# Editing an antibody Fv against endoribonuclease YbeY

The target, YbeY from Eubacteriales: MIIYFAEEELCSEHLIEIMKKSAEYCLEAEGLDSEACEISVSFVSKNRIRELNRAYRGIDKVTDVLSFPQYEAKEYMTGPLIELGDVVICRERAEEQSETFAHSFERELLYLFVHSMLHLLGYDHMEDDDKKEMRVKEEEIMKYLNLGR

The starting Fv: VH: EVQLQESGPSLVKPSQTLSLTCSVTGDLRVSIYVSWIRKFPGNKLEYMGYIRITVLTKYHPSLKSRISITRDTSKNQYYLQLNSVTTEDTATYYCARINLNYWGQGTSVTVSS VL: DIVLTQSPATLSVTPGDSVSLSCRASQSIKNALHWYQQKSHESPRLLIKYESELMSGIPSRFSGSGSGTDFTLSINSVETEDFGMYFCQQNFFTNSTFGGGTKLEIK

A model of the two together, with the target as the first chain:
Amino acid sequence: MIIYFAEEELCSEHLIEIMKKSAEYCLEAEGLDSEACEISVSFVSKNRIRELNRAYRGIDKVTDVLSFPQYEAKEYMTGPLIELGDVVICRERAEEQSETFAHSFERELLYLFVHSMLHLLGYDHMEDDDKKEMRVKEEEIMKYLNLGR
Amino acid sequence: EVQLQESGPSLVKPSQTLSLTCSVTGDLRVSIYVSWIRKFPGNKLEYMGYIRITVLTKYHPSLKSRISITRDTSKNQYYLQLNSVTTEDTATYYCARINLNYWGQGTSVTVSS
Amino acid sequence: DIVLTQSPATLSVTPGDSVSLSCRASQSIKNALHWYQQKSHESPRLLIKYESELMSGIPSRFSGSGSGTDFTLSINSVETEDFGMYFCQQNFFTNSTFGGGTKLEIK
């Protein structure tokens, strides 16, 4: 798969490799050909993600991550190139959360990224039951990557 | 509901830069990429390119050397620049969502001396 | 680039007739074929996405069929409001392309 990084880039070669591995696992688990898939990722400031959250969610607050899926359903994810969407991560918020949860920054970043991948694939977190299902899948993926709690 | 509206000059001289603005209003709670499309005299449509929320752009290969698509999130505005225009760039220009389910009204641009 | 060839270029009909508009792709695009209507002095309007999925608010007299390389837009019992241009569009490949259009006009 292809991951494009835009704006501020934080990616060591190691972190890029793990992000790609996690995304490929998510895609193959959903029955998609990971070699056909593409996403973009941006690391942004608190001010930038607050602006995006206000513009596209109607929420004038800093958040840790925003996901912008491009497909309404998996049956539309066809073609020689599947442009799944975009992930926007607030580095500062991820650093704060890693300290709060006693995790490394890299572990927190990967958790937010896996969470975003599930959103791009159509998992909905607006209801409590959906949130629980997503958390189970997130933990399964993190365990597969040897990054479990 | 999302609404898009194009604005800019209706007449541009050859060799100049065409600059257009797309203003987006309404509920943006769904993901939105903005595309630019043009319709030539004779009813031919051309997909020019788009900009993603991460500001990554993709352009039609024939335009890649002279097109620029940008945005200003605080204004909910998207911009098209087309450098070194010729009379062959005379068209009606539209902005639309990437899935082309919402289009602006279009703005007619003539390139002439 | 994927070429979409629409036929006929012009179709003259009387209201109440049923018609079919053709779109042929130069390569398989599976079901990633979409149909648009454009009336004079208006913007294009998406009628059908992904070959056969009718958009909300579009009359049921419109339907789409086909797959791969051969696609058809059908209008059962054309109404006076249906006259205008019809375009097909593919987004299977990165360089999205449009067909040349079919003009549906009153006889």

The Fv sat against a strand surface bearing Ser40, Phe68 and the acidic Glu38 and Asp86. Its heavy chain also reached the helical residues Leu52, Ala55 and Tyr56, while its light chain met Tyr76 and the loop from Thr78 to Pro80.

H: and L: mark heavy- and light-chain residues, and unprefixed residues belong to the target. Numbering is sequential along each chain. All structures and changes in binding described here were computed, not measured. Each mutant was built on and compared with the reference, the best design up to that point.

## H:Tyr33 to His and H:Ile53 to Glu

H:Tyr33, in CDR-H1, touched Gln70 and hydrogen-bonded to Asp86. H:Ile53, in CDR-H2, lay against Leu52, Tyr56, Phe68 and Asp86. Predicted binding was reduced.

The histidine hydrogen-bonded to Gln70 but lost Asp86, and the glutamate kept only Phe68. A carboxylate probably suited this largely hydrophobic spot beside an aspartate poorly, though neither edit was tested alone.

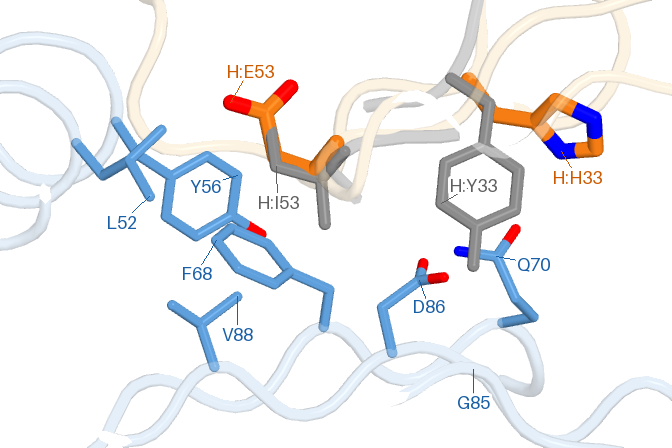
H:Tyr33 to His and H:Ile53 to Glu near Tyr56, Phe68, Gln70 and Asp86, with old side chains gray, new ones orange and target residues blue. Only one of the repeated predictions is pictured each time, with dashes for its possible hydrogen bonds; some don't hold up in repeat predictions, and the text doesn't count them.

## L:Phe92 to Trp

L:Phe92, in CDR-L3, rested on Thr78, Gly79 and Pro80. The edit was predicted to be neutral. Tryptophan covered the same residues, suggesting that the loop accepted a larger ring but offered it nothing extra.

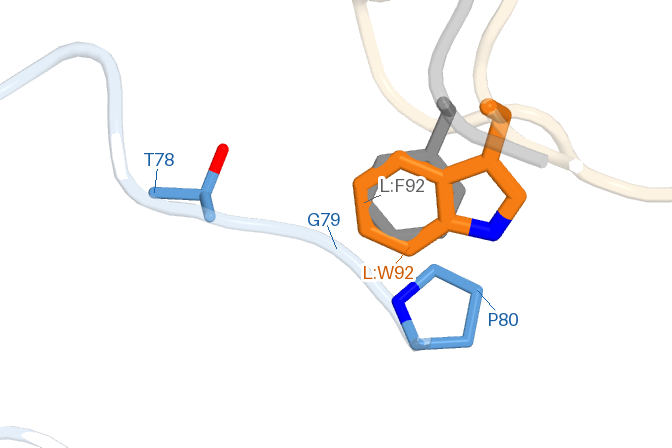
L:Phe92 to Trp beside Thr78, Gly79 and Pro80.

## L:Tyr50 to Val

L:Tyr50, in CDR-L2, packed against Tyr76. This mutant was far less likely to bind, by the model.

Valine touched Gly79 and Pro80 instead, and the Fv shifted, losing the hydrogen bonds from H:Tyr50 to Glu83 and from H:Thr54 to Asp86. The aromatic contact may have helped position both chains.

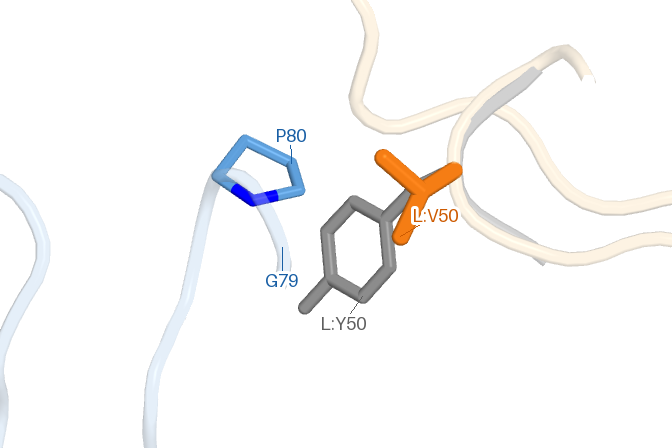
L:Tyr50 to Val near Gly79 and Pro80, with the old binder laid onto the new pose.

## L:Tyr50 to Asp

The same tyrosine, the partner of Tyr76, next became a small acidic residue. Predicted affinity was lower.

Aspartate touched only Gly79, the Fv again moved, and H:Tyr50 lost its bond to Glu83. A short carboxylate presumably could not replace the ring's broad surface.

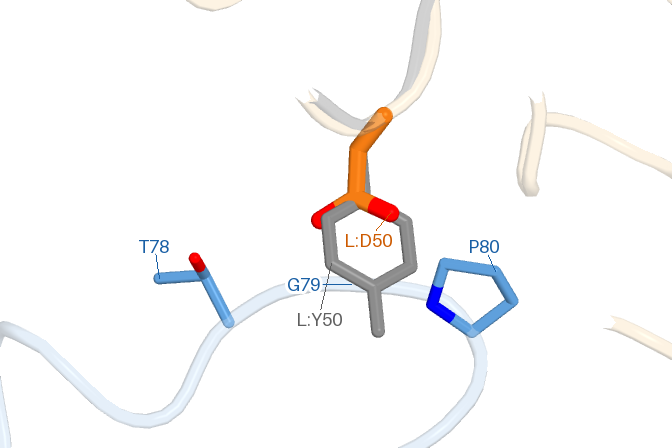
L:Tyr50 to Asp near Thr78, Gly79 and Pro80, with the old binder laid onto the new pose.

## H:Ser31 to His

H:Ser31, in CDR-H1, only grazed Phe68. With histidine there, predicted binding was essentially unchanged. The new ring found no lasting partner, so little seemed to be gained or lost.

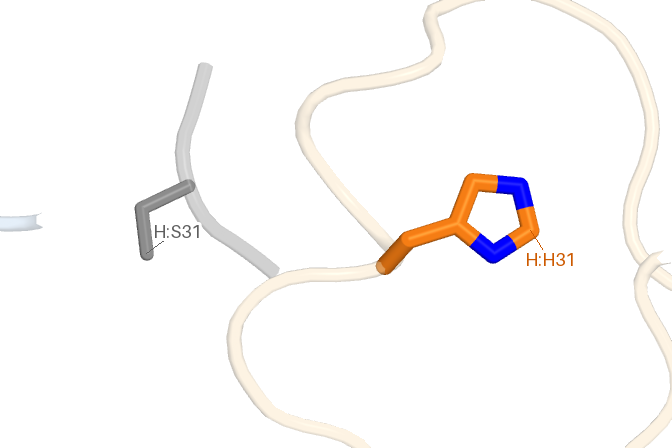
H:Ser31 to His, with the old binder laid onto the new pose and no target residue near enough to draw.

## H:Leu28 to Gly

H:Leu28, also in CDR-H1, lay against Ala55 and Tyr56. Removing its side chain was predicted to be neutral.

Glycine merely brushed the helix, and neighbouring H:Arg29 lost contact with Arg57. Neither piece of packing appeared to matter much.

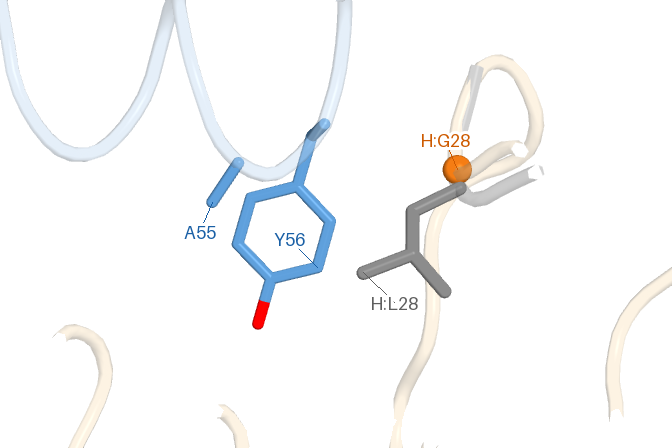
H:Leu28 to Gly beside Ala55 and Tyr56.

## H:Leu28 to Met

Here the leucine on Ala55 and Tyr56 gave way to a more flexible hydrophobic residue. Predicted affinity stayed about the same. Methionine hardly touched either partner, again suggesting that this side chain contributed little.

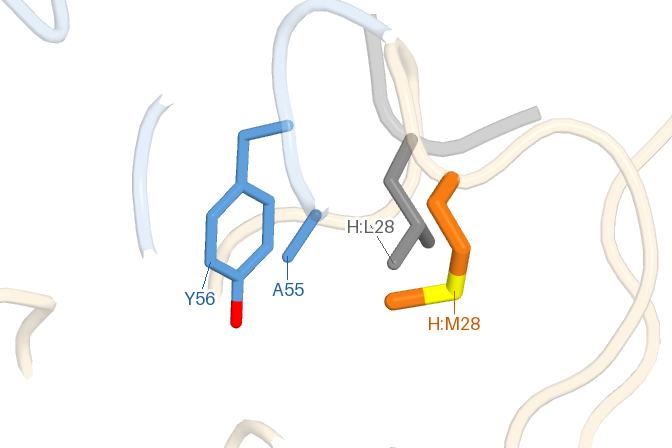
H:Leu28 to Met beside Ala55 and Tyr56.

## L:Tyr50 to Leu

This edit replaced the ring against Tyr76 with an aliphatic side chain larger than valine. Predicted binding was sharply reduced.

Leucine held no stable target contact, and the hydrogen bonds from H:Thr54 to Asp86 and from H:Tyr78 to Tyr56 disappeared. Hydrophobicity alone was apparently no substitute for tyrosine's shape and reach.

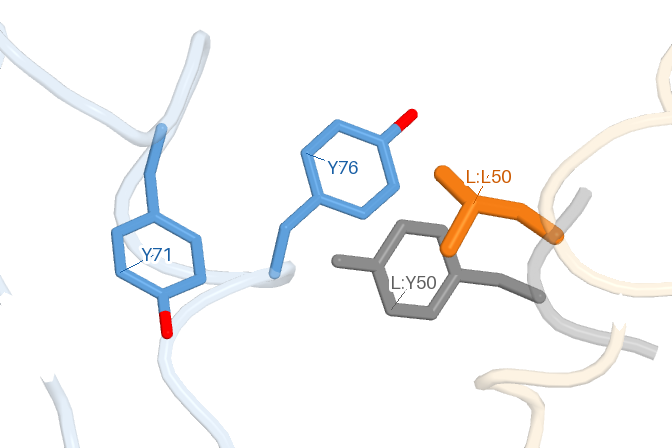
L:Tyr50 to Leu near Tyr71 and Tyr76.

## H:Ser31 to Gly and L:Thr94 to His

H:Ser31 had only a glancing contact with Phe68, as did L:Thr94, in CDR-L3, with Leu81. The mutant was about as likely to bind as the reference, by the model.

Glycine skimmed Phe68 and Gln70. Histidine packed against Leu81, but L:Phe92 lost Thr78 and H:Arg29 lost Arg57. These changes may have cancelled out, or may all have been minor.

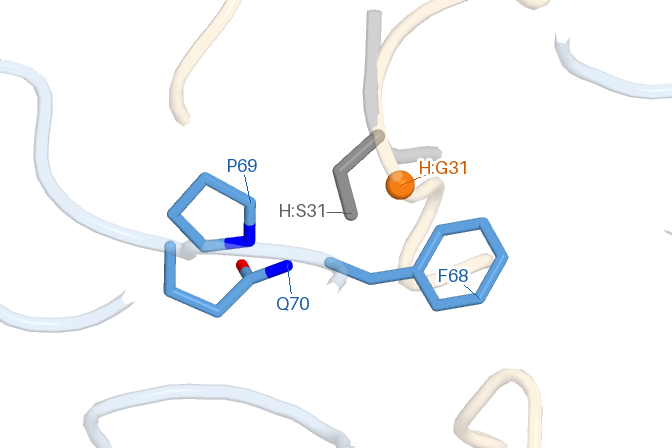
H:Ser31 to Gly, one of the paired edits, near Phe68, Pro69 and Gln70.

## L:Thr94 to Ser

L:Thr94, at the fringe of Leu81, lost a methyl group. Predicted binding was unchanged. Serine made the same faint contact, consistent with a tolerant edge position.

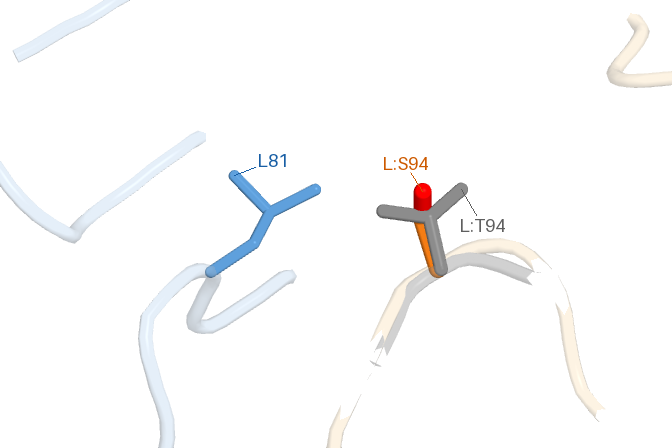
L:Thr94 to Ser beside Leu81.

## L:Tyr50 to Asn

A neutral amide took the place of the ring against Tyr76. The edit was predicted to be deleterious.

Asparagine had no persistent partner, and L:Glu53 also stopped packing against Tyr76. All four replacements had lost this position's contact with Tyr76, the likeliest shared cause. The contacts did not clearly explain why the hydrophobic ones fared worse than the polar ones.

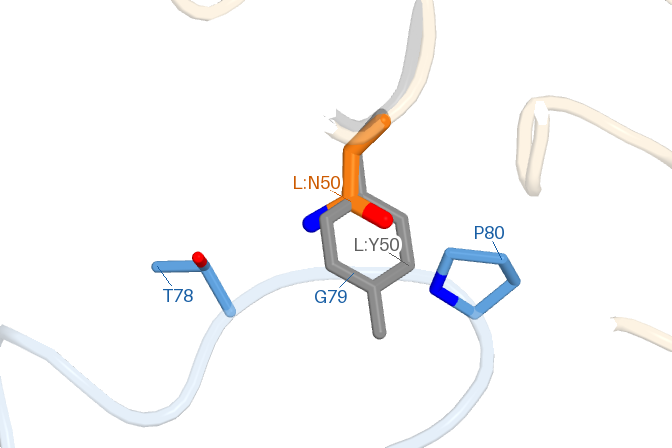
L:Tyr50 to Asn near Thr78, Gly79 and Pro80, with the old binder laid onto the new pose.

## H:Ser31 to Leu and H:Ile53 to Val

H:Ser31 scarcely reached Phe68, while H:Ile53 touched Leu52, Tyr56, Phe68 and Asp86. Predicted affinity was higher, and this mutant became the reference.

H:Leu31 made a backbone hydrogen bond to Tyr56, valine kept Tyr56 and Phe68, and H:Ile32 gained Gln70. H:Tyr33 lost Asp86, so that bond was apparently dispensable. The two loops may have settled better around the aromatic patch, but neither edit could be credited separately.

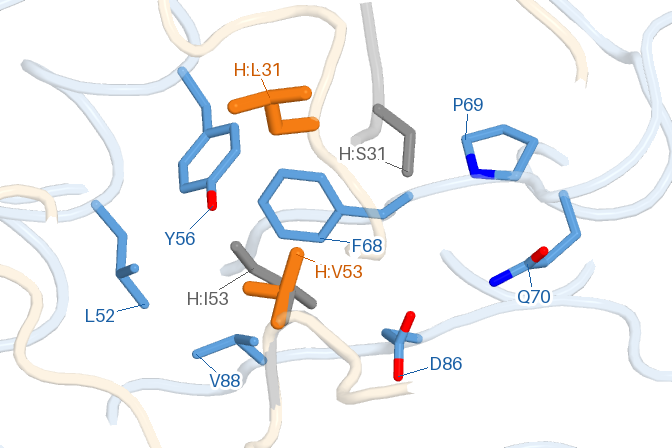
H:Ser31 to Leu and H:Ile53 to Val near Leu52, Tyr56, Phe68, Gln70 and Asp86.

## H:Leu28 to Gly and H:Thr54 to Met

In the new reference, H:Leu28 packed against Ala55. H:Thr54, in CDR-H2, touched Ser42 and hydrogen-bonded to Ser40 and Asp86. Together the edits reduced predicted binding.

Glycine lost contact with the target. Methionine reached Ser42, Leu52 and Val88 but gave up both hydrogen bonds. Since the glycine edit had been neutral earlier, losing threonine's hydroxyl was the likelier cause, although the background had changed.

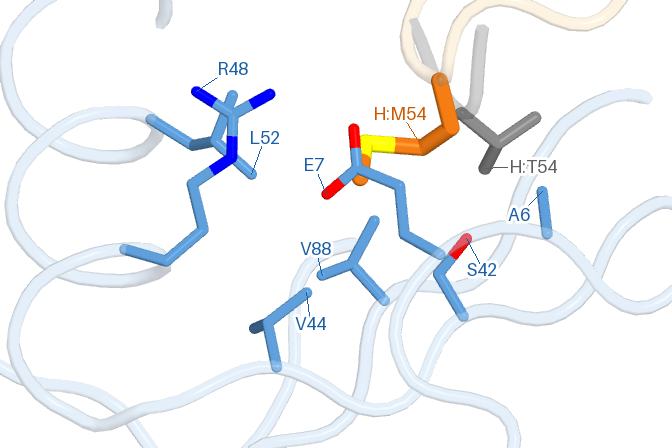
H:Thr54 to Met, one of the paired edits, near Ser42, Leu52 and Val88.

## H:Asp27 to Ser

H:Asp27, in CDR-H1, lightly touched Ala55. The edit was predicted to be beneficial and was carried forward.

Serine's own contact was just as light, but H:Leu28 gained a backbone-to-backbone hydrogen bond with Ala55 and packed against Tyr56, while H:Leu31 lost its bond to Tyr56. The benefit was probably indirect, through a reseated loop or one less negative charge facing an acidic target.

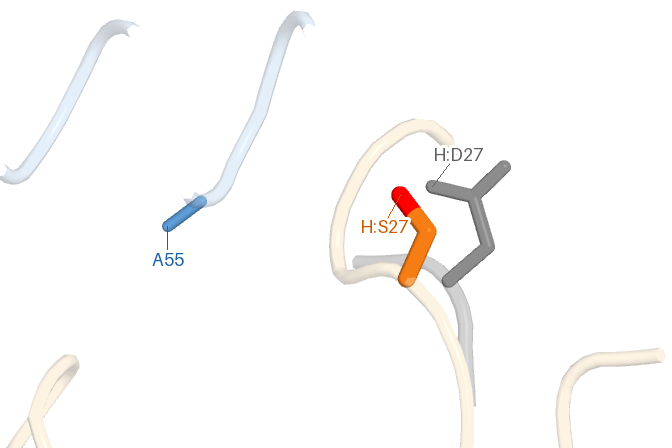
H:Asp27 to Ser beside Ala55.

## The best design

The final Fv carried H:Asp27 to Ser, H:Ser31 to Leu and H:Ile53 to Val. Its predicted binding was improved over the start, and its interface was modelled with confidence.

Its sequence: VH: EVQLQESGPSLVKPSQTLSLTCSVTGSLRVLIYVSWIRKFPGNKLEYMGYIRVTVLTKYHPSLKSRISITRDTSKNQYYLQLNSVTTEDTATYYCARINLNYWGQGTSVTVSS VL: DIVLTQSPATLSVTPGDSVSLSCRASQSIKNALHWYQQKSHESPRLLIKYESELMSGIPSRFSGSGSGTDFTLSINSVETEDFGMYFCQQNFFTNSTFGGGTKLEIK

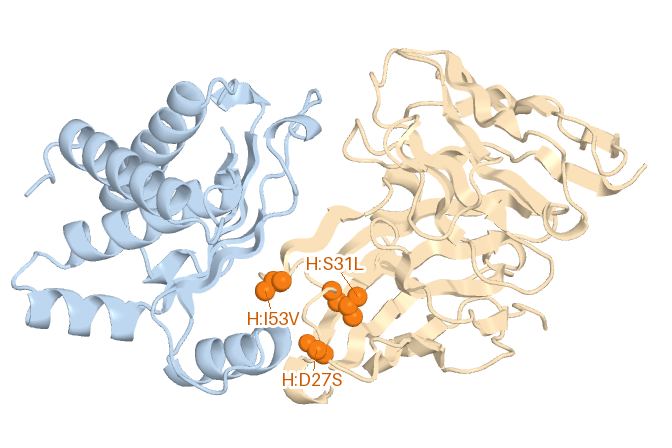
The final complex, with the target pale blue, the binder pale orange and side chains that differ from the start as orange spheres.

## What YbeY wants from a binder

The predictions most clearly favored keeping tyrosine at L:50, against Tyr76. In CDR-H2 they favored a small hydrophobic residue at H:53 for Tyr56 and Phe68, and threonine at H:54 for Ser40 and Asp86, though both lessons came from paired edits. In CDR-H1 they favored serine over aspartate at H:27, and leucine at H:31 alongside H:Val53.

The modelled interface also relied on salt bridges that were never edited: H:Arg52 with Glu38 and Asp86, H:Lys58 with Glu38 and Glu83, and L:Lys49 with Glu72. Either aromatic tried at L:92 suited the Pro80 loop, and H:28 and L:94 were tolerant. The predictions argued against aliphatic or small polar residues at L:50 and, less firmly, against an acid at H:53 or methionine at H:54.